# Antibody Fv variants against ribosomal protein uS4

The target was small ribosomal subunit protein uS4 from Opisthokonta: MTLSKMRRTARILLTLPENHPRRLLEGSAIMRRCHEYGFLDDEKDKLDYVLSLTVPDILERRLQTIVFRAGLAKSIHHARVLIQQRHIAVAKQIVTIPSFIVRVSSERHIAFADASPFGNGRPGRVKRVRRNATKKKTDGGDDE

The starting Fv, with heavy (HC) and light (LC) chains each numbered sequentially: VH: EVTLKESGPALVKPTQTLTLTCTFSGFSFSKPGEEIGWIRQPPGKALEWLANIWSNGRKNYNPSLKNRLTISKDTSKNQVVLTMTNMDPVDTATYYCARWDLPNFAVWGQGTMVTVSS VL: DIQMTQSPSSLSASVGDRVTITCLASEDIKGFLAWYQQKPGKAPKLLIYAADKLQSGVPSRFSGSGSGTDYTLTISSLQPEDFATYYCQQYATDVDTFGGGTKVEIK

Predicted structure:
């Protein structure tokens, strides 16, 4: 359901009496969705608040935005690259869609994928190149 | 520098309501995935999680204590408040607040000791 | 509710010893586990997150491992400053759960 569809539905339901069955049922579903995805703070529990939602409120919940703000990426563009390259997981599932809308309950479980070099103790290409330039490394029994 | 500091009464009588305040600085508590939690530790015993609040106002409570706990935030004051009703001597503990910022709880307050006795 | 069973509850060790502490979760926590060190009168200090990721500023003698329900903290060569109580914490669900703690004492 898009922002415009949510807002339109909210406008229609607000024309109904507060105790109208359709307003209670469909209104509760819209509110639950808005809270689940974090478009509205949980204390904003009136259908009227849906009419105040803006495009930025939705965009803030995109995986690319959260990956950037969490410090896993240096920029929004970097976050998009990491996601598209299968480096980001949500609850251990790789997500490749930068515009994926993250549930509030899933935010804790955003991490580099287990197979990704960024999060598994293996340095990324830049870190690996720097490490090799500053330390002599060979196989197995060698010391530096 | 990110800091958190707990404040509240050192002594509470049984049945009274405890109110603890976590005052934070060095961040605005607006970043997605940020949360502040409360953890307590009775003297000589293990850590027990109490409640979390996310920057967006979502809340979560320890199920065994849910009916006694309320967590809220006031971002204009840089505060998170925990209220615990019907205090009992077994609730005597050091109470900590801590900040969750992905991927971990990296910053803890120093803790405040709360004694519940007549 | 996910239960965390930490073992041993205490151990005695000498400086230089390899120390291993385990946590068992009652269900799969998918590697969402942290390890903390706590010294008397102090707040807990994060050592390891995501089961095996070392927190910034933590000595490399600390390491974490495990998956599913079984997790381990290892101190490769115990130092005098490592005598403390260690806790695991799962964060796989919205209900955080700590283990019962492992007190590491000087032998």
């Amino acid at each position: 359901m898009t922002l415009s569809k949510m807002r339109r539905t909210a406008r229609i339901l607000l024309t109904l009496p507060e105790n109208h069955p359709r307003r209670l049922l469909e209104g509760s579903a819209i509110m639950r969705r808005c809270h689940e995805y974090g478009f509205l703070d949980d204390e904003k529990d009136k259908l009227d608040y849906v009419l105040s939602l803006t495009v930025p409120d939705i965009l803030e919940r995109r995986l690319q935005t959260i990956v950037f703000r969490a410090g896993l990426a240096k920029s929004i563009h970097h976050a998009r690259v990491l996601i598209q390259q299968r480096h980001i997981a949500v609850a251990k599932q790789i997500v490749t869609i930068p515009s994926f809308i993250v549930r509030v309950s899933s935010e804790r479980h955003i991490a580099f994928a287990d197979a990704s070099p960024f999060g598994n103790g293996r340095p990324g290409r830049v870190k690996r190149v720097r490490r090799n330039a500053t330390k002599k490394k060979t196989d197995g029994g060698d010391d530096e | 520098e990110v800091t958190l500091k707990e404040s509240g009464p050192a002594l509470v009588k049984p049945t009274q309501t405890l109110t603890l305040t976590c005052t934070f600085s060095g961040f605005s508590f607006s970043k997605p995935g940020e949360e502040i939690g409360w953890i307590r530790q009775p003297p000589g015993k293990a850590l027990e999680w109490l409640a979390n609040i996310w920057s967006n106002g979502r809340k979560n409570y320890n199920p065994s204590l849910k009916n006694r706990l309320t967590i809220s935030k006031d971002t204009s004051k840089n505060q998170v408040v925990l209220t615990m009703t019907n205090m009992d001597p077994v609730d005597t503990a050091t109470y900590y607040c801590a900040r969750w910022d992905l991927p971990n709880f990296a910053v803890w307050g120093q803790g405040t000791m709360v004694t519940v006795s007549s | 509710d996910i239960q965390m069973t930490q073992s041993p509850s205490s151990l005695s060790a000498s400086v230089g010893d390899r120390v291993t502490i385990t946590c068992l979760a009652s269900e799969d926590i998918k590697g969402f586990l942290a390890w903390y060190q706590q010294k008397p009168g102090k707040a807990p200090k994060l050592l390891i997150y995501a089961a095996d990721k070392l927190q910034s500023g933590v000595p490399s003698r600390f390491s974490g491992s495990g998956s599913g329900t079984d997790y381990t903290l290892t101190i490769s060569s115990l130092q005098p400053e490592d005598f403390a109580t260690y806790y695991c914490q799962q964060y796989a669900t919205d209900v955080d759960t700590f283990g019962g703690g492992t007190k590491v004492e000087i032998k």

Every structure and every statement about binding here came from computation, not measurement.

## HC CDR3 and the light-chain loops

Round 1 combined HC P103T with LC F32V, and the variant was predicted to bind more tightly than the start. HC Pro103 had made no lasting contact, whereas threonine rested against target Gly71. LC Val32 kept the phenylalanine's contacts with target Ala91 and His109 but released target Lys92, which now formed a salt bridge with LC Asp52 and a hydrogen bond with the LC Ala50 backbone. HC Leu102 also reached target Ile110, while LC Lys53 stopped packing against target Gly119. Removing the ring may have freed Lys92 for polar partners, though neither mutation was tested alone. Both were carried forward, and this design became the reference.

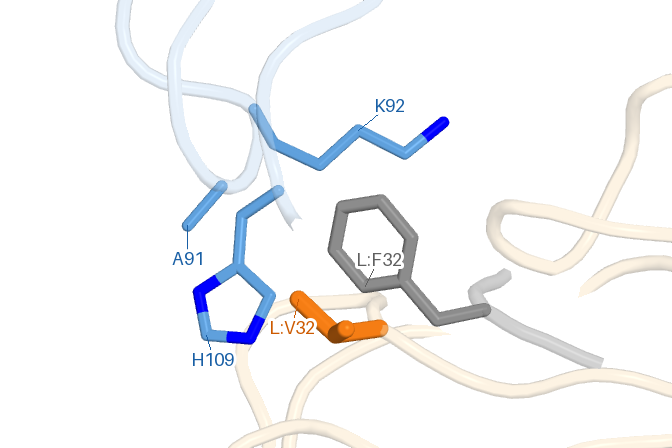
LC F32V is shown with the old side chain in gray, the new one in orange, and target Ala91, Lys92 and His109 in blue. Only one of the repeated predictions is pictured each time, with dashes for its possible hydrogen bonds; some don't hold up in repeat predictions, and the text doesn't count them.

In round 2, LC A50V was predicted to bind worse than the reference. Valine preserved the backbone hydrogen bond to target Lys92 and added a contact with target Ala111, so the contacts did not explain the decline. Alanine stayed.

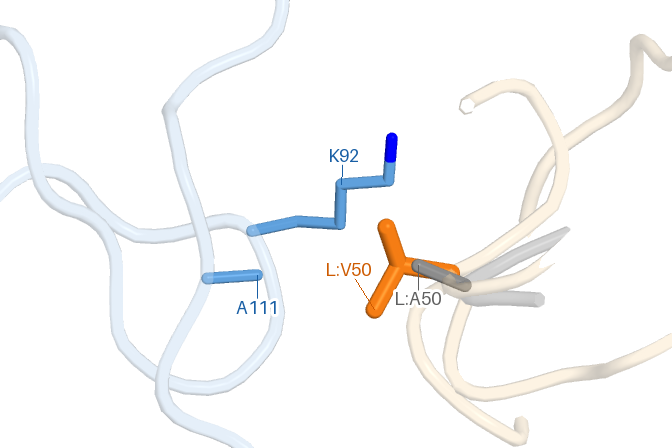
LC A50V is shown beside target Lys92 and Ala111.

Round 3 tried LC Y91L, which weakened predicted binding and was dropped. Tyrosine had lain against target Arg108 and His109, with its backbone hydrogen-bonded to the histidine; leucine kept only the Arg108 contact. The binder shifted, bringing HC Trp54 onto target Ser105 and LC Lys30 onto target Lys92, but separating LC Val32 from target Ala91 and His109, and HC Leu102 from target Ile110. The aromatic ring probably helped set the orientation of the Fv.

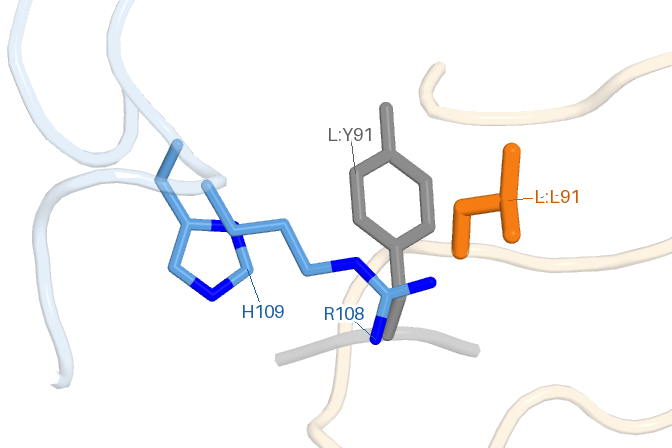
LC Y91L is shown with target Arg108 and His109.

With LC D96F in round 4, the design was predicted to bind more weakly. The aspartate's salt bridge to target Arg108 gave way to simple packing. HC Trp100 met that arginine, HC Leu102 moved from target Arg108 and Ile110 to Ile66 and Glu107, and HC Thr103 left target Gly71. A ring seemed a poor substitute for a negative charge beside the arginine, and aspartate was retained.

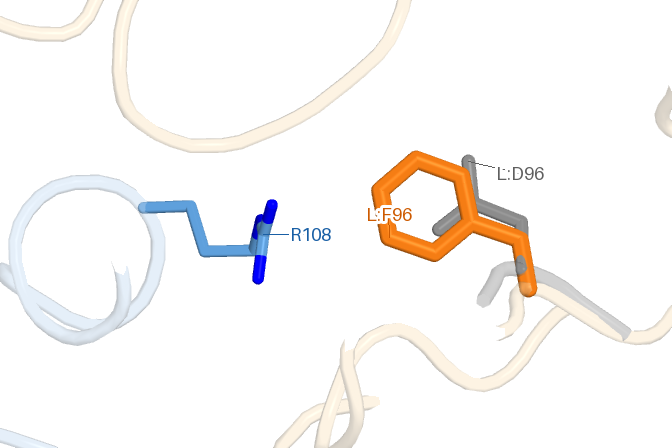
LC D96F is shown next to target Arg108.

Round 5 paired HC L102W with LC Y91D and was predicted to bind far worse. In the reference, HC Leu102 sat among target Ala70, Arg108 and Ile110, while LC Tyr91 covered target Arg108 and His109. The variant could not be placed reliably on the target. Crowding by tryptophan, loss of the tyrosine ring or both could have been responsible, and neither mutation was kept.

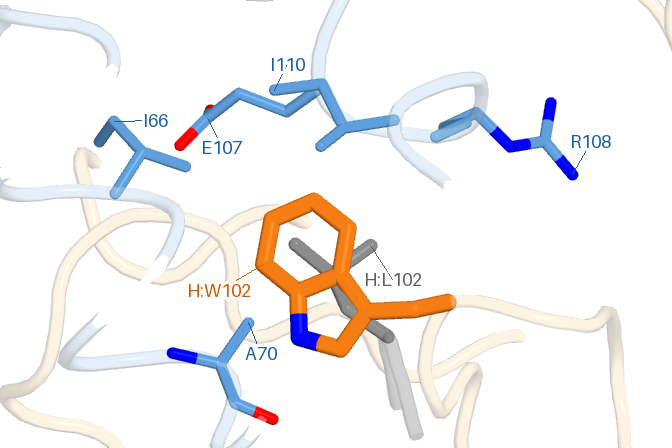
HC L102W is shown among target Ile66, Ala70, Glu107, Arg108 and Ile110.

## LC CDR1 and CDR3

LC K30D, in round 6, was predicted to bind far more weakly. The lysine had only grazed target Ala91 and Lys92, yet reversing its charge left no dependable model of the complex. Such marginal contacts did not account for so large an effect.

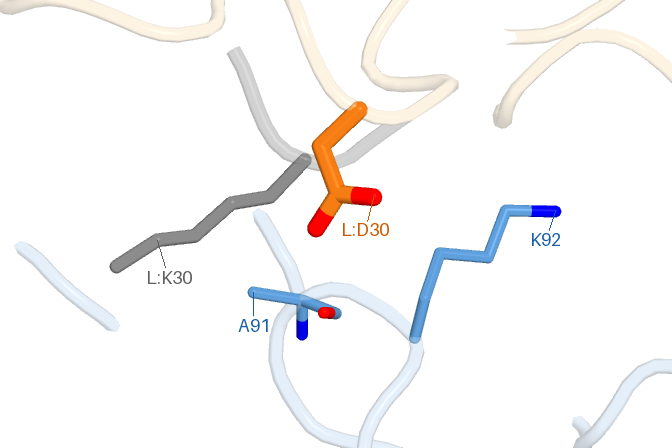
LC K30D is shown near target Ala91 and Lys92.

Round 7 tested LC K30N at the same position, and predicted binding was again far worse, with the binder's placement uncertain. Because asparagine is neutral, an added negative charge could not explain both results. The lysine's positive charge or its influence on the loop may have mattered, and it remained in the reference.

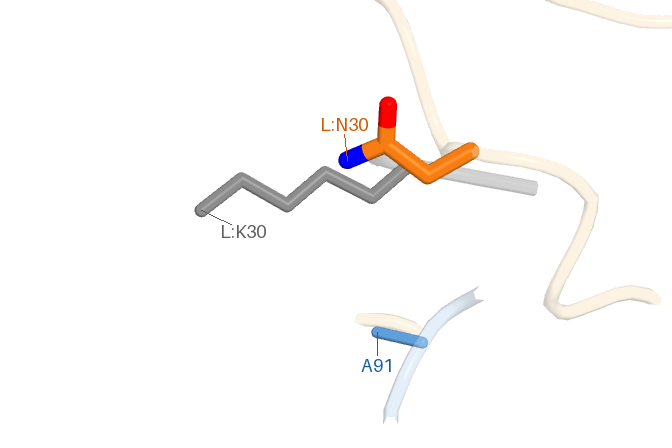
LC K30N is shown near target Ala91.

Round 8 brought LC G31P together with LC D96N, giving a design predicted to bind far more weakly. LC Gly31 had brushed target Lys92, and LC Asp96 had paired with target Arg108; the new complex was too uncertain to interpret. Proline restricts a backbone that glycine leaves flexible, and asparagine cannot form a salt bridge, so either could have contributed. Both were discarded.

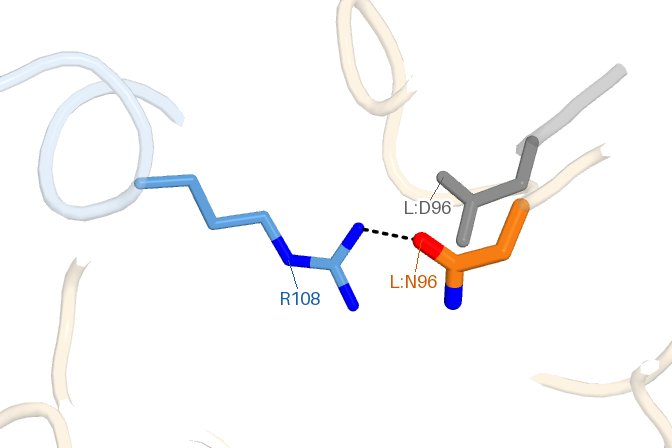
LC D96N is shown with target Arg108.

## The CDR3 loops and HC CDR2

In round 9, HC F105G was predicted to bind far more tightly. Neither phenylalanine nor glycine held a steady contact with the target, and the gains appeared in HC CDR2. There Trp54 settled against target Ser105, while HC Arg58 formed a hydrogen bond to the backbone of target His35 and a salt bridge with target Asp42. Less bulk or more flexibility in CDR3 may have let the heavy chain seat differently. This variant became the reference.

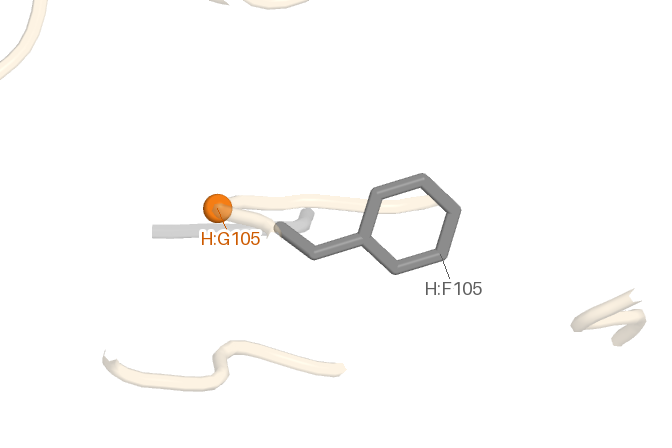
HC F105G is shown with no target residue near enough to draw.

Round 10 introduced HC N52D and LC A92F, and the pair was predicted to bind better. HC Asn52 had scarcely reached target Arg108, but aspartate formed a salt bridge with it. LC Ala92 had only skimmed target His109, whereas phenylalanine lay against it and made a backbone hydrogen bond to it. HC Glu35 also packed against target Arg108 and LC Asp94 hydrogen-bonded to target Ser105, although LC Tyr91 lost its packing with the histidine. Both an acid beside arginine and a ring beside histidine made chemical sense, but their contributions could not be separated. Both entered the reference.

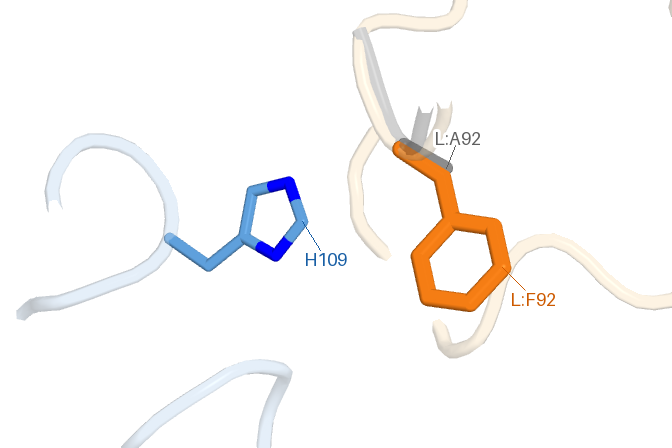
LC A92F is shown beside target His109.

## LC CDR2 and the CDR3 loops

For round 11, LC A50K and LC D96Q together gave far weaker predicted binding. LC Lys50 lacked the alanine's backbone hydrogen bond to target Lys92 and hardly met target Ala111. LC Gln96 made only a glancing contact with target Arg108 in place of the salt bridge. The Fv moved, bringing HC Pro32 and Asn56 to target Glu107, while HC Asp52 lost target Arg108 and HC Arg58 lost target His35. Removal of the acid fitted the earlier results at LC 96, but a new positive charge near target Lys92 could also have hurt. The reference stood.

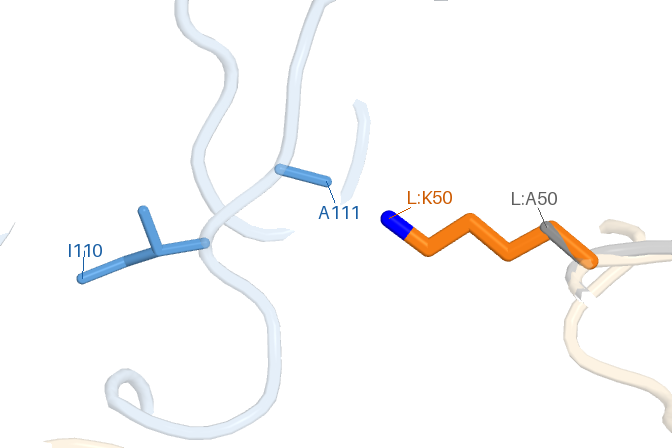
LC A50K is shown with target Ile110 and Ala111, with the old binder superimposed on the new pose.

The round 12 variant, HC T103F with LC D94L, was predicted to bind far worse. HC Thr103 had touched target Gly71 and Leu72 and made a backbone hydrogen bond to target Asn120. Phenylalanine lost that bond and lay against target Ala70, Leu72, Ala111 and Phe112. LC Leu94 gave up the aspartate's hydrogen bond to target Ser105. Elsewhere, HC Arg58 lost its bond to target His35, and LC Lys53 approached the similarly charged target Lys92. The added hydrophobic packing apparently did not repay the polar losses, though the blame could not be divided. Neither mutation was kept.

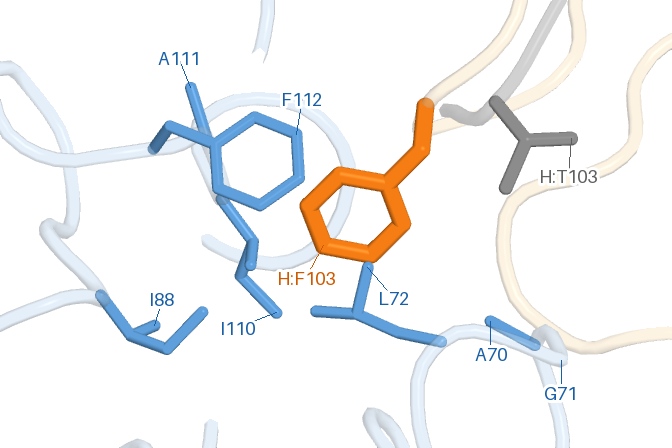
HC T103F is shown among target Ala70, Gly71, Leu72, Ile88, Ile110, Ala111 and Phe112.

## The interface rim and LC CDR3

HC N104L, in round 13, left predicted binding about the same. Asparagine had been in faint contact with target Asn120, and leucine found no steady partner. The salt bridge between LC Lys53 and target Asp114 disappeared, suggesting that it contributed little. The reference kept asparagine.

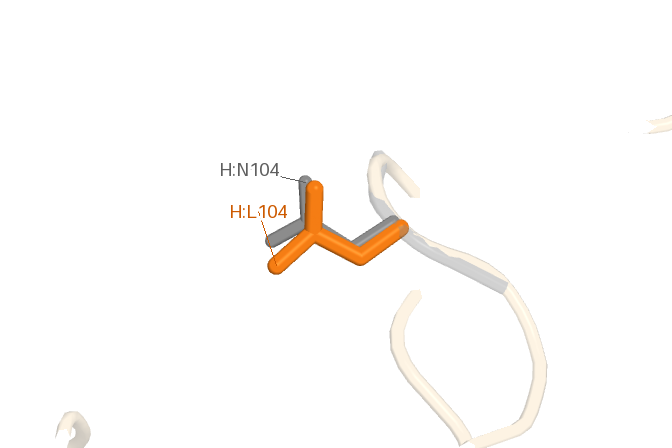
HC N104L is shown without target residues, as none lay close enough.

Round 14 made the mutation HC N56R, which was predicted to bind about as well as the reference. Asparagine had sat just within reach of target Asp41 and Val104. Arginine formed a salt bridge with Asp41, packed against target Gly38 and Val104, and hydrogen-bonded to the Gly38 backbone. It also came near target Arg61, where repulsion may have cancelled those gains. It was not adopted.

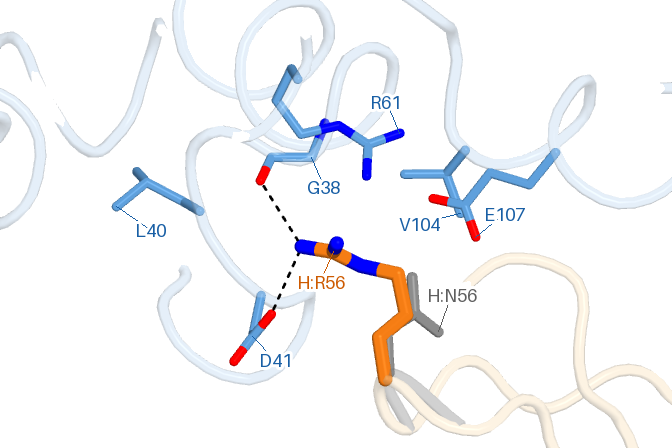
HC N56R is shown with target Gly38, Leu40, Asp41, Arg61, Val104 and Glu107.

Round 15 combined LC L54Y with LC D96E, and predicted binding was essentially unchanged. LC Leu54 had lightly touched target Asn120; tyrosine rested on target Arg122 and shared a backbone-to-backbone hydrogen bond with target Gly121. LC Glu96 preserved the salt bridge to target Arg108, consistent with charge mattering more than length there. The LC Phe62 backbone gained a hydrogen bond to target Arg122, but losses elsewhere, including the bond from LC Asp94 to target Ser105, may have offset the additions. Neither mutation was carried forward.

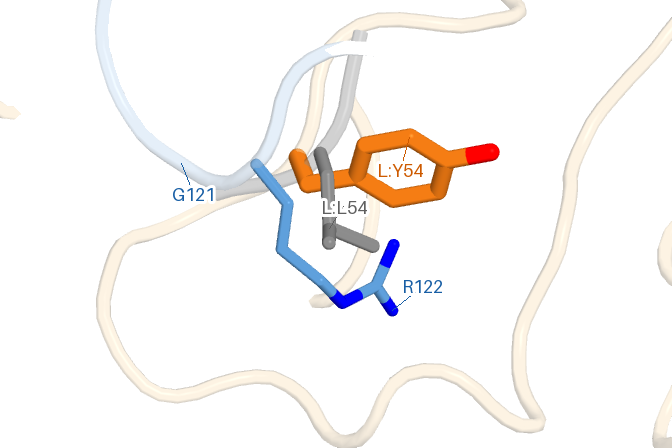
LC L54Y is shown beside target Gly121 and Arg122.

## The whole interface

The best design was the reference from round 10, carrying HC N52D, P103T and F105G with LC F32V and A92F. It was predicted to bind far better than the start, and its interface was modelled with confidence.

Its sequence was: VH: EVTLKESGPALVKPTQTLTLTCTFSGFSFSKPGEEIGWIRQPPGKALEWLADIWSNGRKNYNPSLKNRLTISKDTSKNQVVLTMTNMDPVDTATYYCARWDLTNGAVWGQGTMVTVSS VL: DIQMTQSPSSLSASVGDRVTITCLASEDIKGVLAWYQQKPGKAPKLLIYAADKLQSGVPSRFSGSGSGTDYTLTISSLQPEDFATYYCQQYFTDVDTFGGGTKVEIK

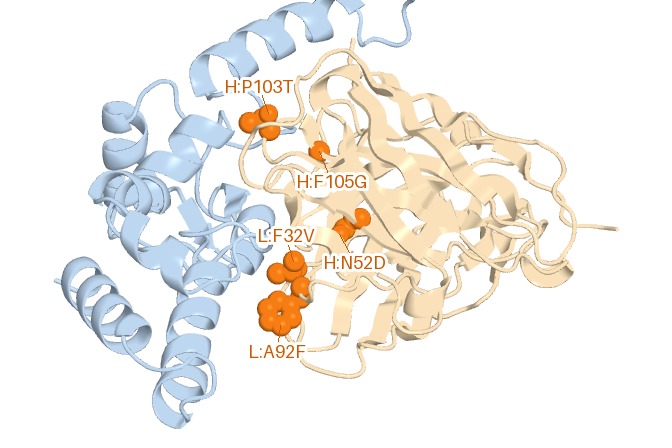
The final complex is shown with the target in pale blue, the binder in pale orange, and side chains that differ from the start as orange spheres.

The predictions favored a binder organized around target Arg108 and His109. Acids at HC 35, HC 52 and LC 96 paired with the arginine, while HC Trp54 and Leu102 packed against it. The backbone of LC 91 to 93 hydrogen-bonded to these target residues, with tyrosine preferred to leucine at LC 91. Farther out, HC Arg58 engaged target His35 and Asp42, and LC Ala50 and Asp52 held target Lys92.

Single mutations also supported glycine at HC 105, alanine at LC 50 and lysine at LC 30, so positions with little direct contact could not be assumed free to change. Threonine at HC 103, valine at LC 32, aspartate at HC 52 and phenylalanine at LC 92 were supported only as members of pairs, and extra rim contacts brought no clear gain. The changes to avoid, on these predictions, were removing the negative charge at LC 96, replacing LC Lys30 or Tyr91, enlarging LC Ala50, and making HC 103 and LC 94 hydrophobic together.